Engineer: A glutamate on a strand, amid largely hydrophobic neighbours, stands out at this site on a bacterial ester cyclase. The target sequence is: MTTNIEENKALVRRFFAAIESGDLSIFDQIVAVDYNDHLPGQSPGRETLKRYFTGLRSAFADLKLPTTAIVAEGDLVAVLNSVRGTHKGDFGTLKATGNQIDAMAFQLYRIANGQLAEHWEVADFMTLMRQLQSTTIQP

The binder is a nanobody, numbered sequentially along its chain, and it starts as: QLQLVESGGGLVQAGGSLRLSCTASGSIRYMGWFRQGPGKEREFVAVIEKYDGETYYVDSVKGRFTISRDNAKNTLYLQMNSLKSEDTAVYYCAAFVFGSLHLKTYWGKGTRVTVSS

Modelled complex:
């Protein structure tokens, strides 16, 4: 176990904490300028990521990202987390529903030069869809 | 920019059937149907996943509607059987680019379905 692995995990924990708090200024320190997100339709870069999370927090002001597990090997950090919040603000063309979300996701980050440089994700979209779009089932 | 074009809407008597189609200009992992009835908000109908074919339906259409897709043609379908007057709506094709930290929805322009009693 190297100091680099623990530093890499700590970096990802700081990243999640910044998202939850809404203070994204730390991204200038911990996210690479050319951050490469492998989700389709995502433009690269740190500034794009800031704009995205600003919008996400306006839609889910109570957003939480509870971590179930975080593991690291080499320059990779994997996180099993939940995404929780209440959909009380508009998000793009999606009008606020008032519905609560709680869905699991798995994040993979590559760390380079002490910064988050790349990202992959698999998320439980079907659960999220049921939660966000149900008009007859959710309390 | 991803483009979605619906077709197949029309006038049908209660108890009848229609099949809607939606052609996409690209391949998207999650696609679905929404609808907007007169004076109502747009509401979810069904969604399907590209690779394993997992589906989810709103309860009001379960057993009557079937969502499917032809990945080779980038085409989404909605088979609507046992139609009711309550199913009258503009039906919209939707595609999602999704992660827990990223959600973007693309919409078609809609196709009108009218169910007469």
């Amino acid at each position: 176990m190297t100091t680099n692995i623990e530093e890499n995990k700590a970096l990802v924990r700081r990243f999640f904490a910044a998202i939850e708090s809404g203070d994204l200024s730390i991204f200038d320190q911990i996210v690479a300028v050319d951050y490469n997100d492998h989700l389709p339709g995502q433009s690269p870069g740190r500034e794009t990521l800031k704009r995205y999370f600003t919008g996400l927090r306006s839609a889910f002001a109570d957003l939480k990202l509870p971590t179930t597990a975080i593991v690291a090997e080499g320059d990779l950090v994997a996180v099993l987390n939940s995404v929780r919040g209440t959909h009380k603000g508009d998000f793009g063309t999606l009008k606020a529903t008032g519905n609560q979300i709680d869905a699991m996701a798995f994040q993979l980050y590559r760390i380079a030069n002490g910064q988050l440089a790349e990202h992959w994700e698999v998320a439980d979209f079907m659960t999220l869809m049921r939660q966000l779009q149900s008009t007859t089932i959710q309390p | 920019q991803l483009q979605l074009v619906e077709s197949g809407g029309g006038l049908v008597q209660a108890g009848g059937s229609l099949r809607l189609s939606c052609t996409a200009s690209g391949s998207i992992r999650y696609m679905g149907w929404f609808r907007q009835g007169p004076g109502k908000e747009r509401e979810f109908v069904a969604v399907i996943e590209k690779y394993d074919g997992e589906t989810y339906y709103v309860d009001s259409v379960k057993g009557r509607f079937t969502i499917s897709r032809d990945n080779a043609k980038n085409t989404l379908y909605l088979q609507m059987n046992s139609l009711k007057s309550e199913d009258t709506a503009v039906y919209y094709c939707a595609a999602f680019v999704f992660g827990s930290l990223h959600l973007k929805t693309y919409w078609g322009k809609g196709t009108r379905v009218t169910v007469s009693s």

How do they meet?

Analyst: Every structure and binding outcome here is computed, with nothing measured. That glutamate, target E121, hydrogen-bonds to S100 in the binder's CDR3 loop. Binder Y30, F96, F98 and L103 gather around target F125, while binder F44, V47, E54 and Y56 lie along the target helix from M126 to Q133. Each step swaps binder residues in the incumbent, the best design so far.

Engineer: How do Y30V, E54R and G99L together alter the interaction?

Analyst: The predicted interaction is diminished, and the variant has no reliable placement. In the incumbent, Y30 rests on target F125 and M126, E54 meets target M126, and G99 grazes target L39, E121 and A123. Losing a ring, reversing a charge or crowding the loop could each be responsible.

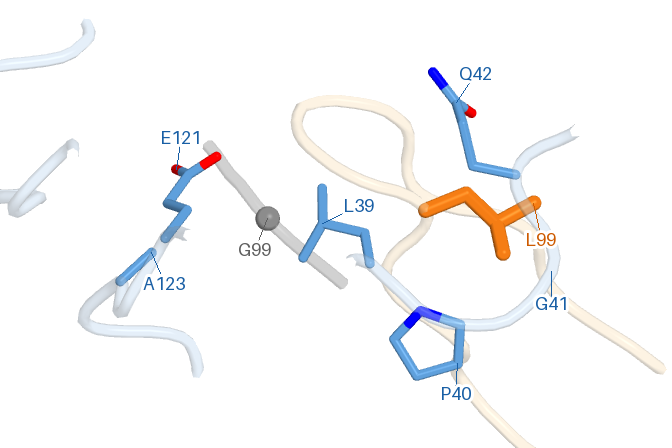
G99L is overlaid on the earlier pose, with the old residue gray, the new one orange and target residues including L39, E121 and A123 blue. Each close-up shows one of several predicted models, with close polar atoms joined by dashes; the discussion ignores those that don't recur across predictions.

Engineer: Would dropping the Y56W, F98R and G99R variant mean missing a better binder?

Analyst: No, drop it; predicted binding declines sharply, and no dependable pose emerges. Binder Y56 normally leans on target R130, and F98 on target A123, F125 and L128. Adjacent arginines plausibly suit that nonpolar patch poorly, even with target E121 near binder position 99, though the tryptophan may share the blame.

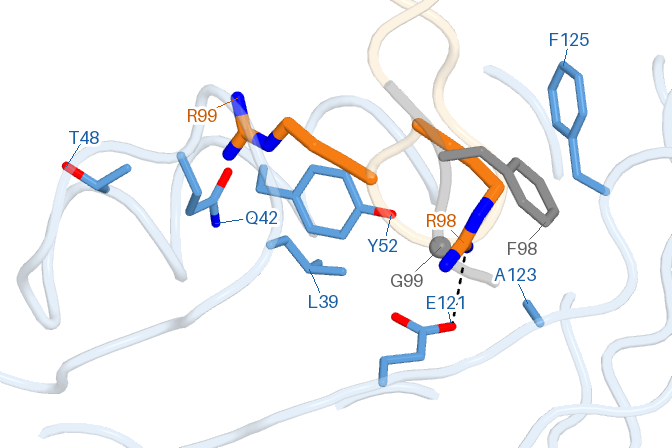
F98R and G99R are shown with target L39, E121, A123 and F125.

Engineer: What are S100D and L101M likely to do to binding?

Analyst: Diminish it, by prediction, leaving the new contacts uncertain. Binder S100 hydrogen-bonds to target Q107 and E121, while L101 nestles against target F53, L56 and L65. Aspartate would put a negative charge beside the glutamate, so repulsion is a reasonable guess, but methionine's effect cannot be separated.

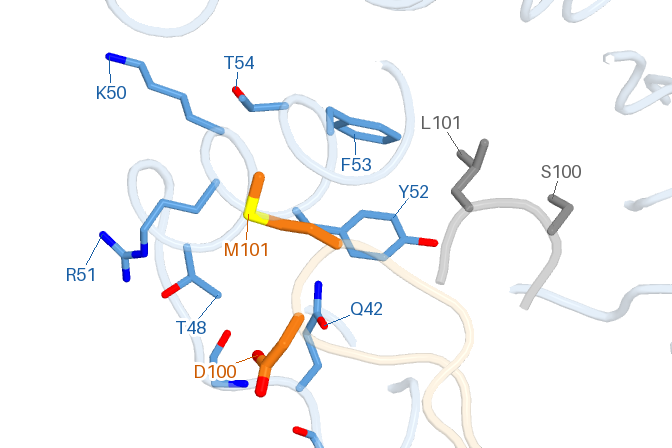
S100D and L101M are overlaid on the earlier pose, with target Q42, Y52 and F53.

Engineer: True or false: the L101G, H102Y and T105S variant binds less tightly than the incumbent.

Analyst: False; it is predicted to bind more tightly, and becomes the incumbent. Binder positions 101 and 102 lose their backbone hydrogen bonds to target Y52, and G101 only brushes target Y52, F53 and L56. However, Y102 keeps histidine's packing against target Y52 and extends to target L39 and Q42. Position 105 has no steady contact either way, and binder E41 picks up target K95. Glycine may relax the loop while tyrosine covers more surface, but no swap earns the credit alone.

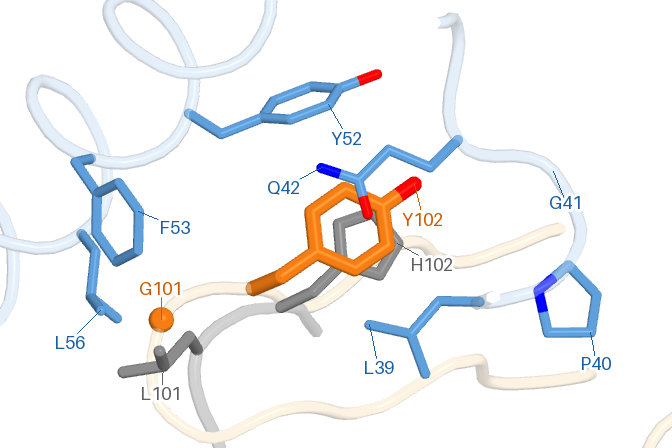
H102Y and L101G are shown with target L39, Q42, Y52, F53 and L56.

Engineer: Where does Y102F land relative to the incumbent?

Analyst: On par in the predictions, so tyrosine stays. Phenylalanine still meets target Q42 and Y52 but loses target L39, and binder E41 leaves target K95. Neither those lost contacts nor the hydroxyl appears to matter much.

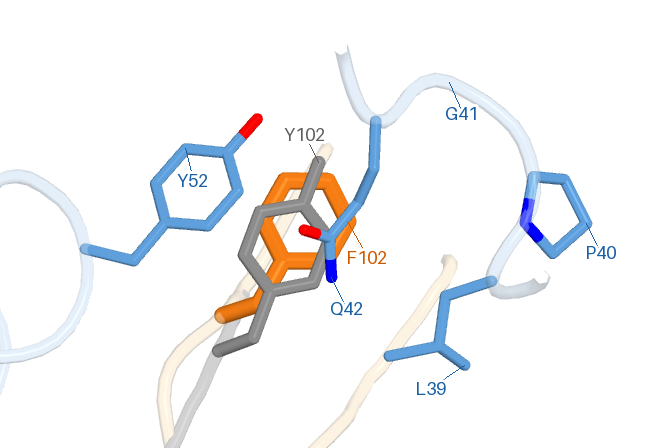
Y102F is shown with target L39, Q42 and Y52.

Engineer: How do E49T, Y56W and F96Y alter the interaction?

Analyst: The modelled interaction is greatly diminished, with no trustworthy arrangement. Beforehand, binder E49 skims target M126, Y56 lies against target M129, R130 and Q133, and F96 meets target F125. A wider ring or an added hydroxyl may fit this helical surface badly, though the cause is unresolved.

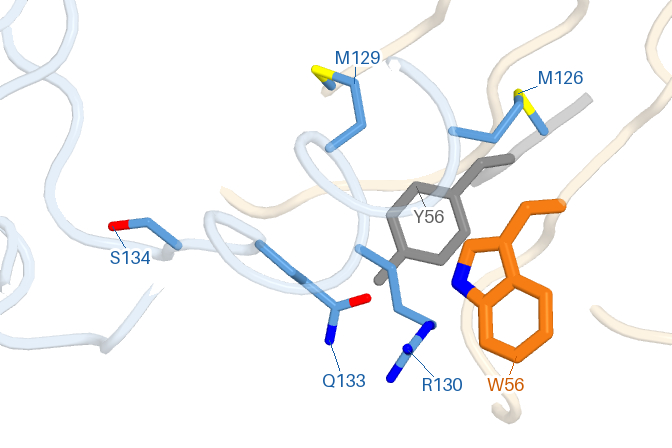
Y56W is shown with target M129, R130 and Q133.

Engineer: If I drop G99H, do I miss a better binder?

Analyst: Yes, keep it; it is predicted to bind better and becomes the incumbent. Glycine hardly reaches the target, whereas histidine hydrogen-bonds to target D37 and fits against target D37, L39, H119 and E121. A compact ring that can donate hydrogen bonds seems well suited to this acidic corner. The pose also shifts: binder S100 trades its bond to target Q107 for one to target D37, binder F98 leaves target D124, and binder Y102 leaves target L39.

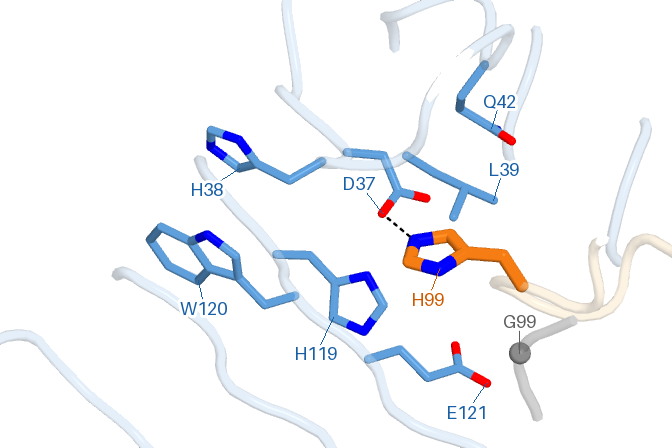
G99H is shown with target D37, L39, H119 and E121.

Engineer: What are V97M, S100K and Y102V likely to do?

Analyst: They are expected to diminish binding greatly, and the variant cannot be placed with confidence. In the incumbent, V97 touches target L39, Y102 meets target Y52, and S100 hydrogen-bonds to target D37, H119 and E121. Lysine complements the acids in charge but may be too long for serine's niche, while valine at 102 gives up an aromatic surface.

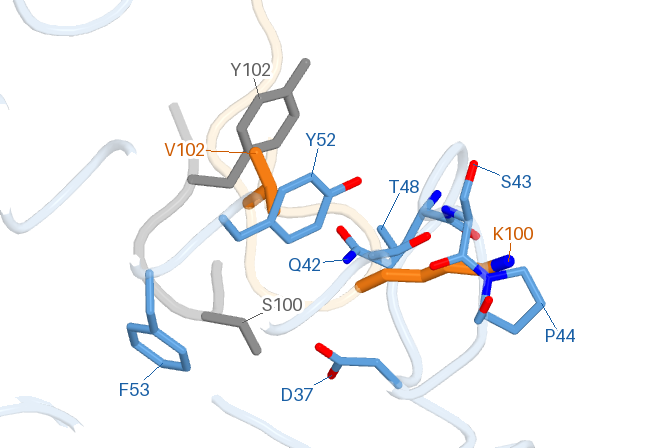
S100K and Y102V are overlaid on the earlier pose, with target D37, Y52 and F53.

Engineer: True or false: Y56W, L103F and S105H together bind less tightly than the incumbent.

Analyst: True, far less tightly by prediction, with no settled pose. Binder Y56 ordinarily contacts target R130 and Q133, L103 sits among target F91, L94 and F125, and S105 just reaches target T93. Every swap adds bulk, so crowding is plausible. Y56W recurs in large losses, but always in company.

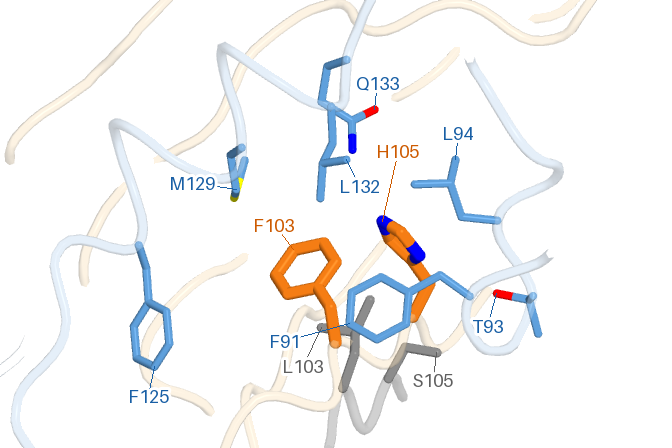
L103F and S105H are shown with target F91, T93, L94 and F125.

Engineer: Where does the E49M, E54F and H99A variant land?

Analyst: Far below the incumbent in predicted binding, its placement uncertain. Alanine removes the ring through which binder H99 engages target D37, L39, H119 and E121, a probable cost. Both binder glutamates touch target M126, so hydrophobic replacements look reasonable, but they do not rescue this combination and might harm it.

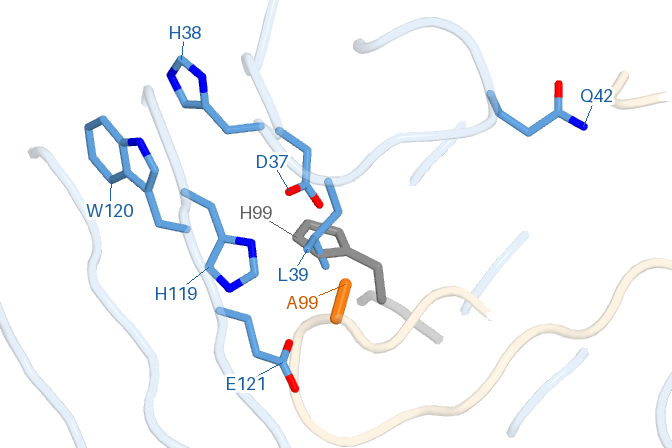
H99A is shown with target D37, L39, H119 and E121.

Engineer: How do S100R, Y102L and S105R alter the interaction?

Analyst: The computed interaction is greatly diminished, and no new contacts can be trusted. Arginine probably overfills the space where binder S100 bonds to target D37, H119 and E121. Leucine also removes the ring facing target Y52, and another long, charged side chain replaces the serine near target T93, so the causes are entangled.

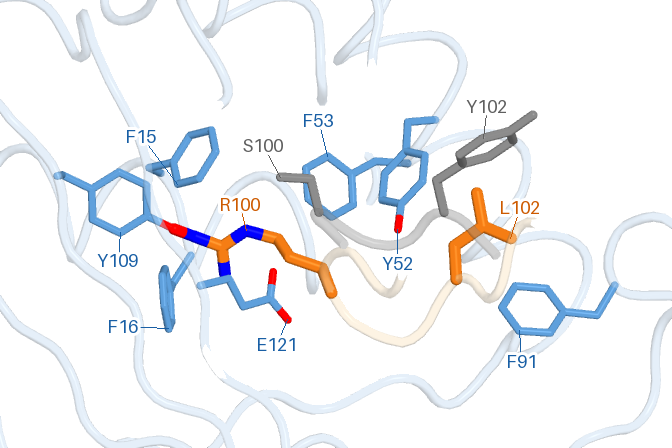
S100R and Y102L are shown with target Y52, F53, Y109 and E121.

Engineer: Would leaving out S100N with G101F mean missing a better binder?

Analyst: No; predicted binding declines. Asparagine retains serine's bond to target D37, its backbone bond to target E121 and its contact with target F53, but loses the bond to target H119. Phenylalanine reaches target L56, V83 and A105, where glycine offers little. Binder H99 gains a bond to target E121, while binder Y56 loses target Q133. The extra packing does not deliver a better design, perhaps because the larger residues strain the loop.

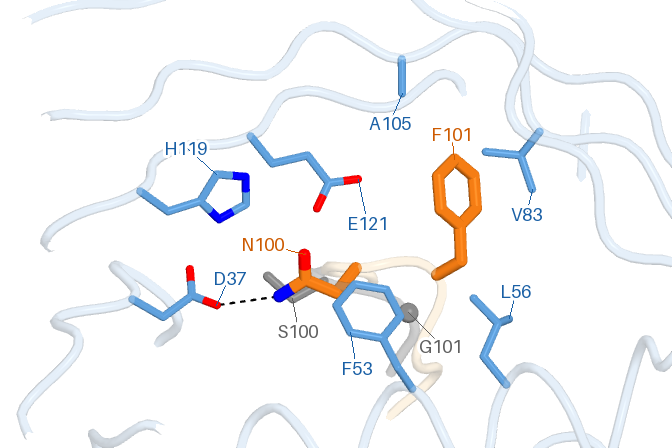
S100N and G101F are shown with target D37, L56, V83, H119 and E121.

Engineer: What are Y30W, V47D and F98Y likely to do?

Analyst: Diminish binding greatly, according to the prediction, which yields no convincing pose. Binder Y30 hydrogen-bonds to the backbone of target A123 and rests on target F125 and M126. Binder V47 also meets that methionine, and F98 lies among target F91, A123, F125 and L128. Burying aspartate against methionine could be costly, as could enlarging either ring; this step cannot distinguish them.

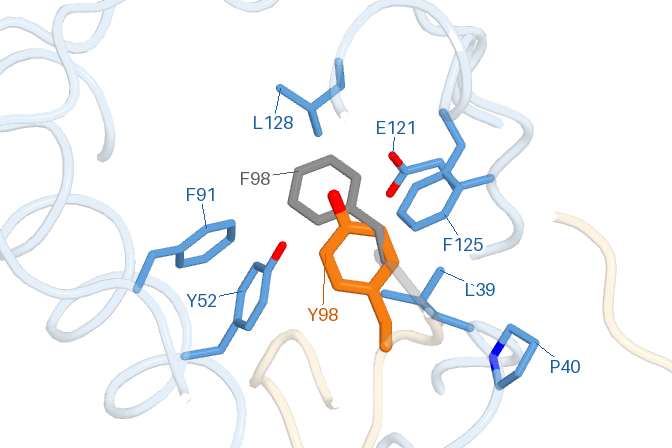
F98Y is shown with target F91, F125 and L128.

Engineer: True or false: H99Y with G101L binds less tightly than the incumbent.

Analyst: True, it is predicted to bind less tightly. Tyrosine still contacts target D37, L39 and E121, but loses target H119 and bonds to the aspartate's backbone instead. Leucine makes a backbone bond to target E121 without recovering its original hydrophobic packing. Binder Y102 regains target L39, but binder Y30 and S100 lose their bonds to target A123 and D37 respectively, and binder L103 leaves target L94. The added bulk may be displacing neighbours.

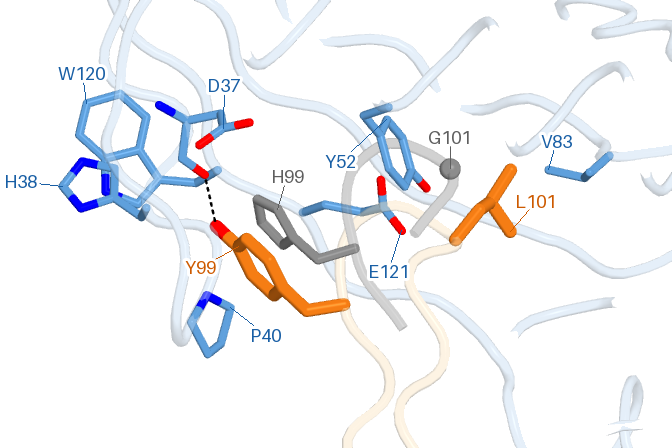
H99Y and G101L are shown with target D37, Y52, V83 and E121.

Engineer: Where does E49D with F98Y land?

Analyst: Above the incumbent in predicted binding, so both swaps carry forward. Aspartate touches target M126 as glutamate does, and tyrosine keeps phenylalanine's contacts with target F91, A123, F125 and L128. Binder S100 gains a hydrogen bond to target E121, while binder Y30 loses its bond to target A123 and binder Y56 leaves target Q133. These contacts do not clearly explain the gain. Since F98Y is tolerated here, its earlier loss more likely involves Y30W or V47D.

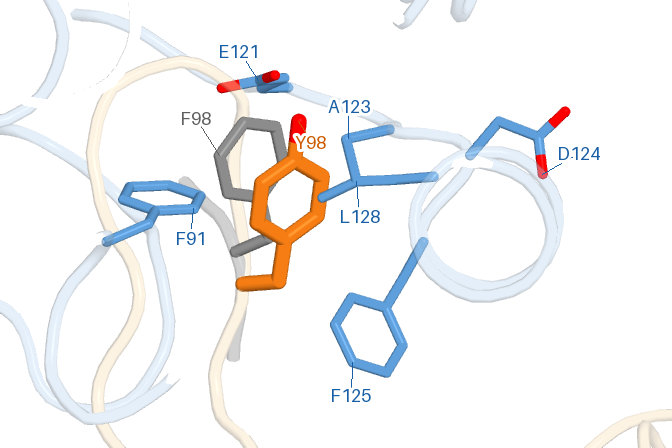
F98Y is shown with target F91, E121, A123, F125 and L128.

Engineer: How do Y56D, Y98F and S100M alter the interaction?

Analyst: The predicted interaction is greatly diminished, with no dependable placement. Methionine cannot reproduce serine's hydroxyl bond to target E121, and aspartate removes the ring against target R130, despite offering an opposite charge. Phenylalanine at binder position 98 fits the patch around target F125 in earlier incumbents, so the other swaps are likelier causes.

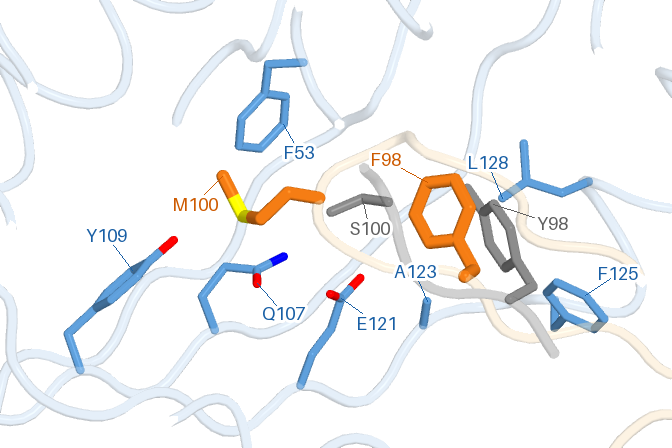
S100M and Y98F are shown with target F53, E121, A123 and F125.

Engineer: Which design comes out best, and what does this target want?

Analyst: The best carries E49D, F98Y, G99H, L101G, H102Y and T105S. It is predicted to bind far better than the start, with a confidently modelled interface. Its sequence is: QLQLVESGGGLVQAGGSLRLSCTASGSIRYMGWFRQGPGKEREFVAVIDKYDGETYYVDSVKGRFTISRDNAKNTLYLQMNSLKSEDTAVYYCAAFVYHSGYLKSYWGKGTRVTVSS

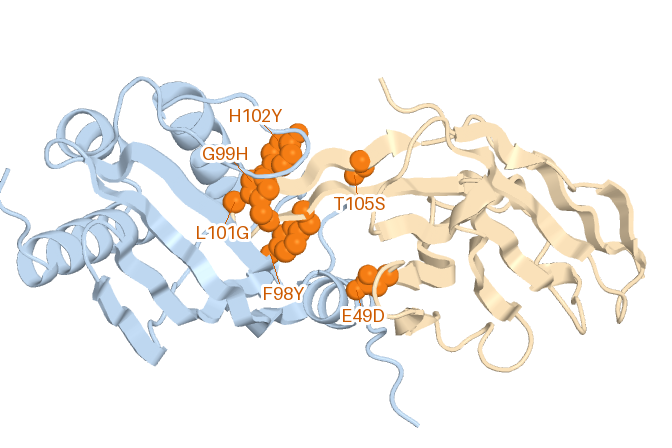
The final complex shows the target in pale blue and the binder in pale orange, with side chains that differ from the start as orange spheres.

Analyst: The predictions favor an aromatic and hydrophobic collar around target F125, formed by binder Y30, F96, Y98 and L103. Binder F44, V47, D49, E54 and Y56 follow the adjoining helix, while binder S105 and W107 hydrogen-bond to target T93.

Near target E121, they favor histidine at binder position 99, a small hydrogen-bonding serine at 100 and glycine at 101. Histidine is the only gain isolated to one swap; in the final model it lies against target L39 and E121, without the earlier bond to target D37. Against target Y52, tyrosine and phenylalanine serve about equally at binder position 102.

They disfavor combinations that put long or charged residues at binder position 100, add bulk at 101, remove the ring at 102, replace Y56, or introduce charge at 47 or 98. Each of those warnings comes from steps with several swaps, so the blame on any one position remains an inference.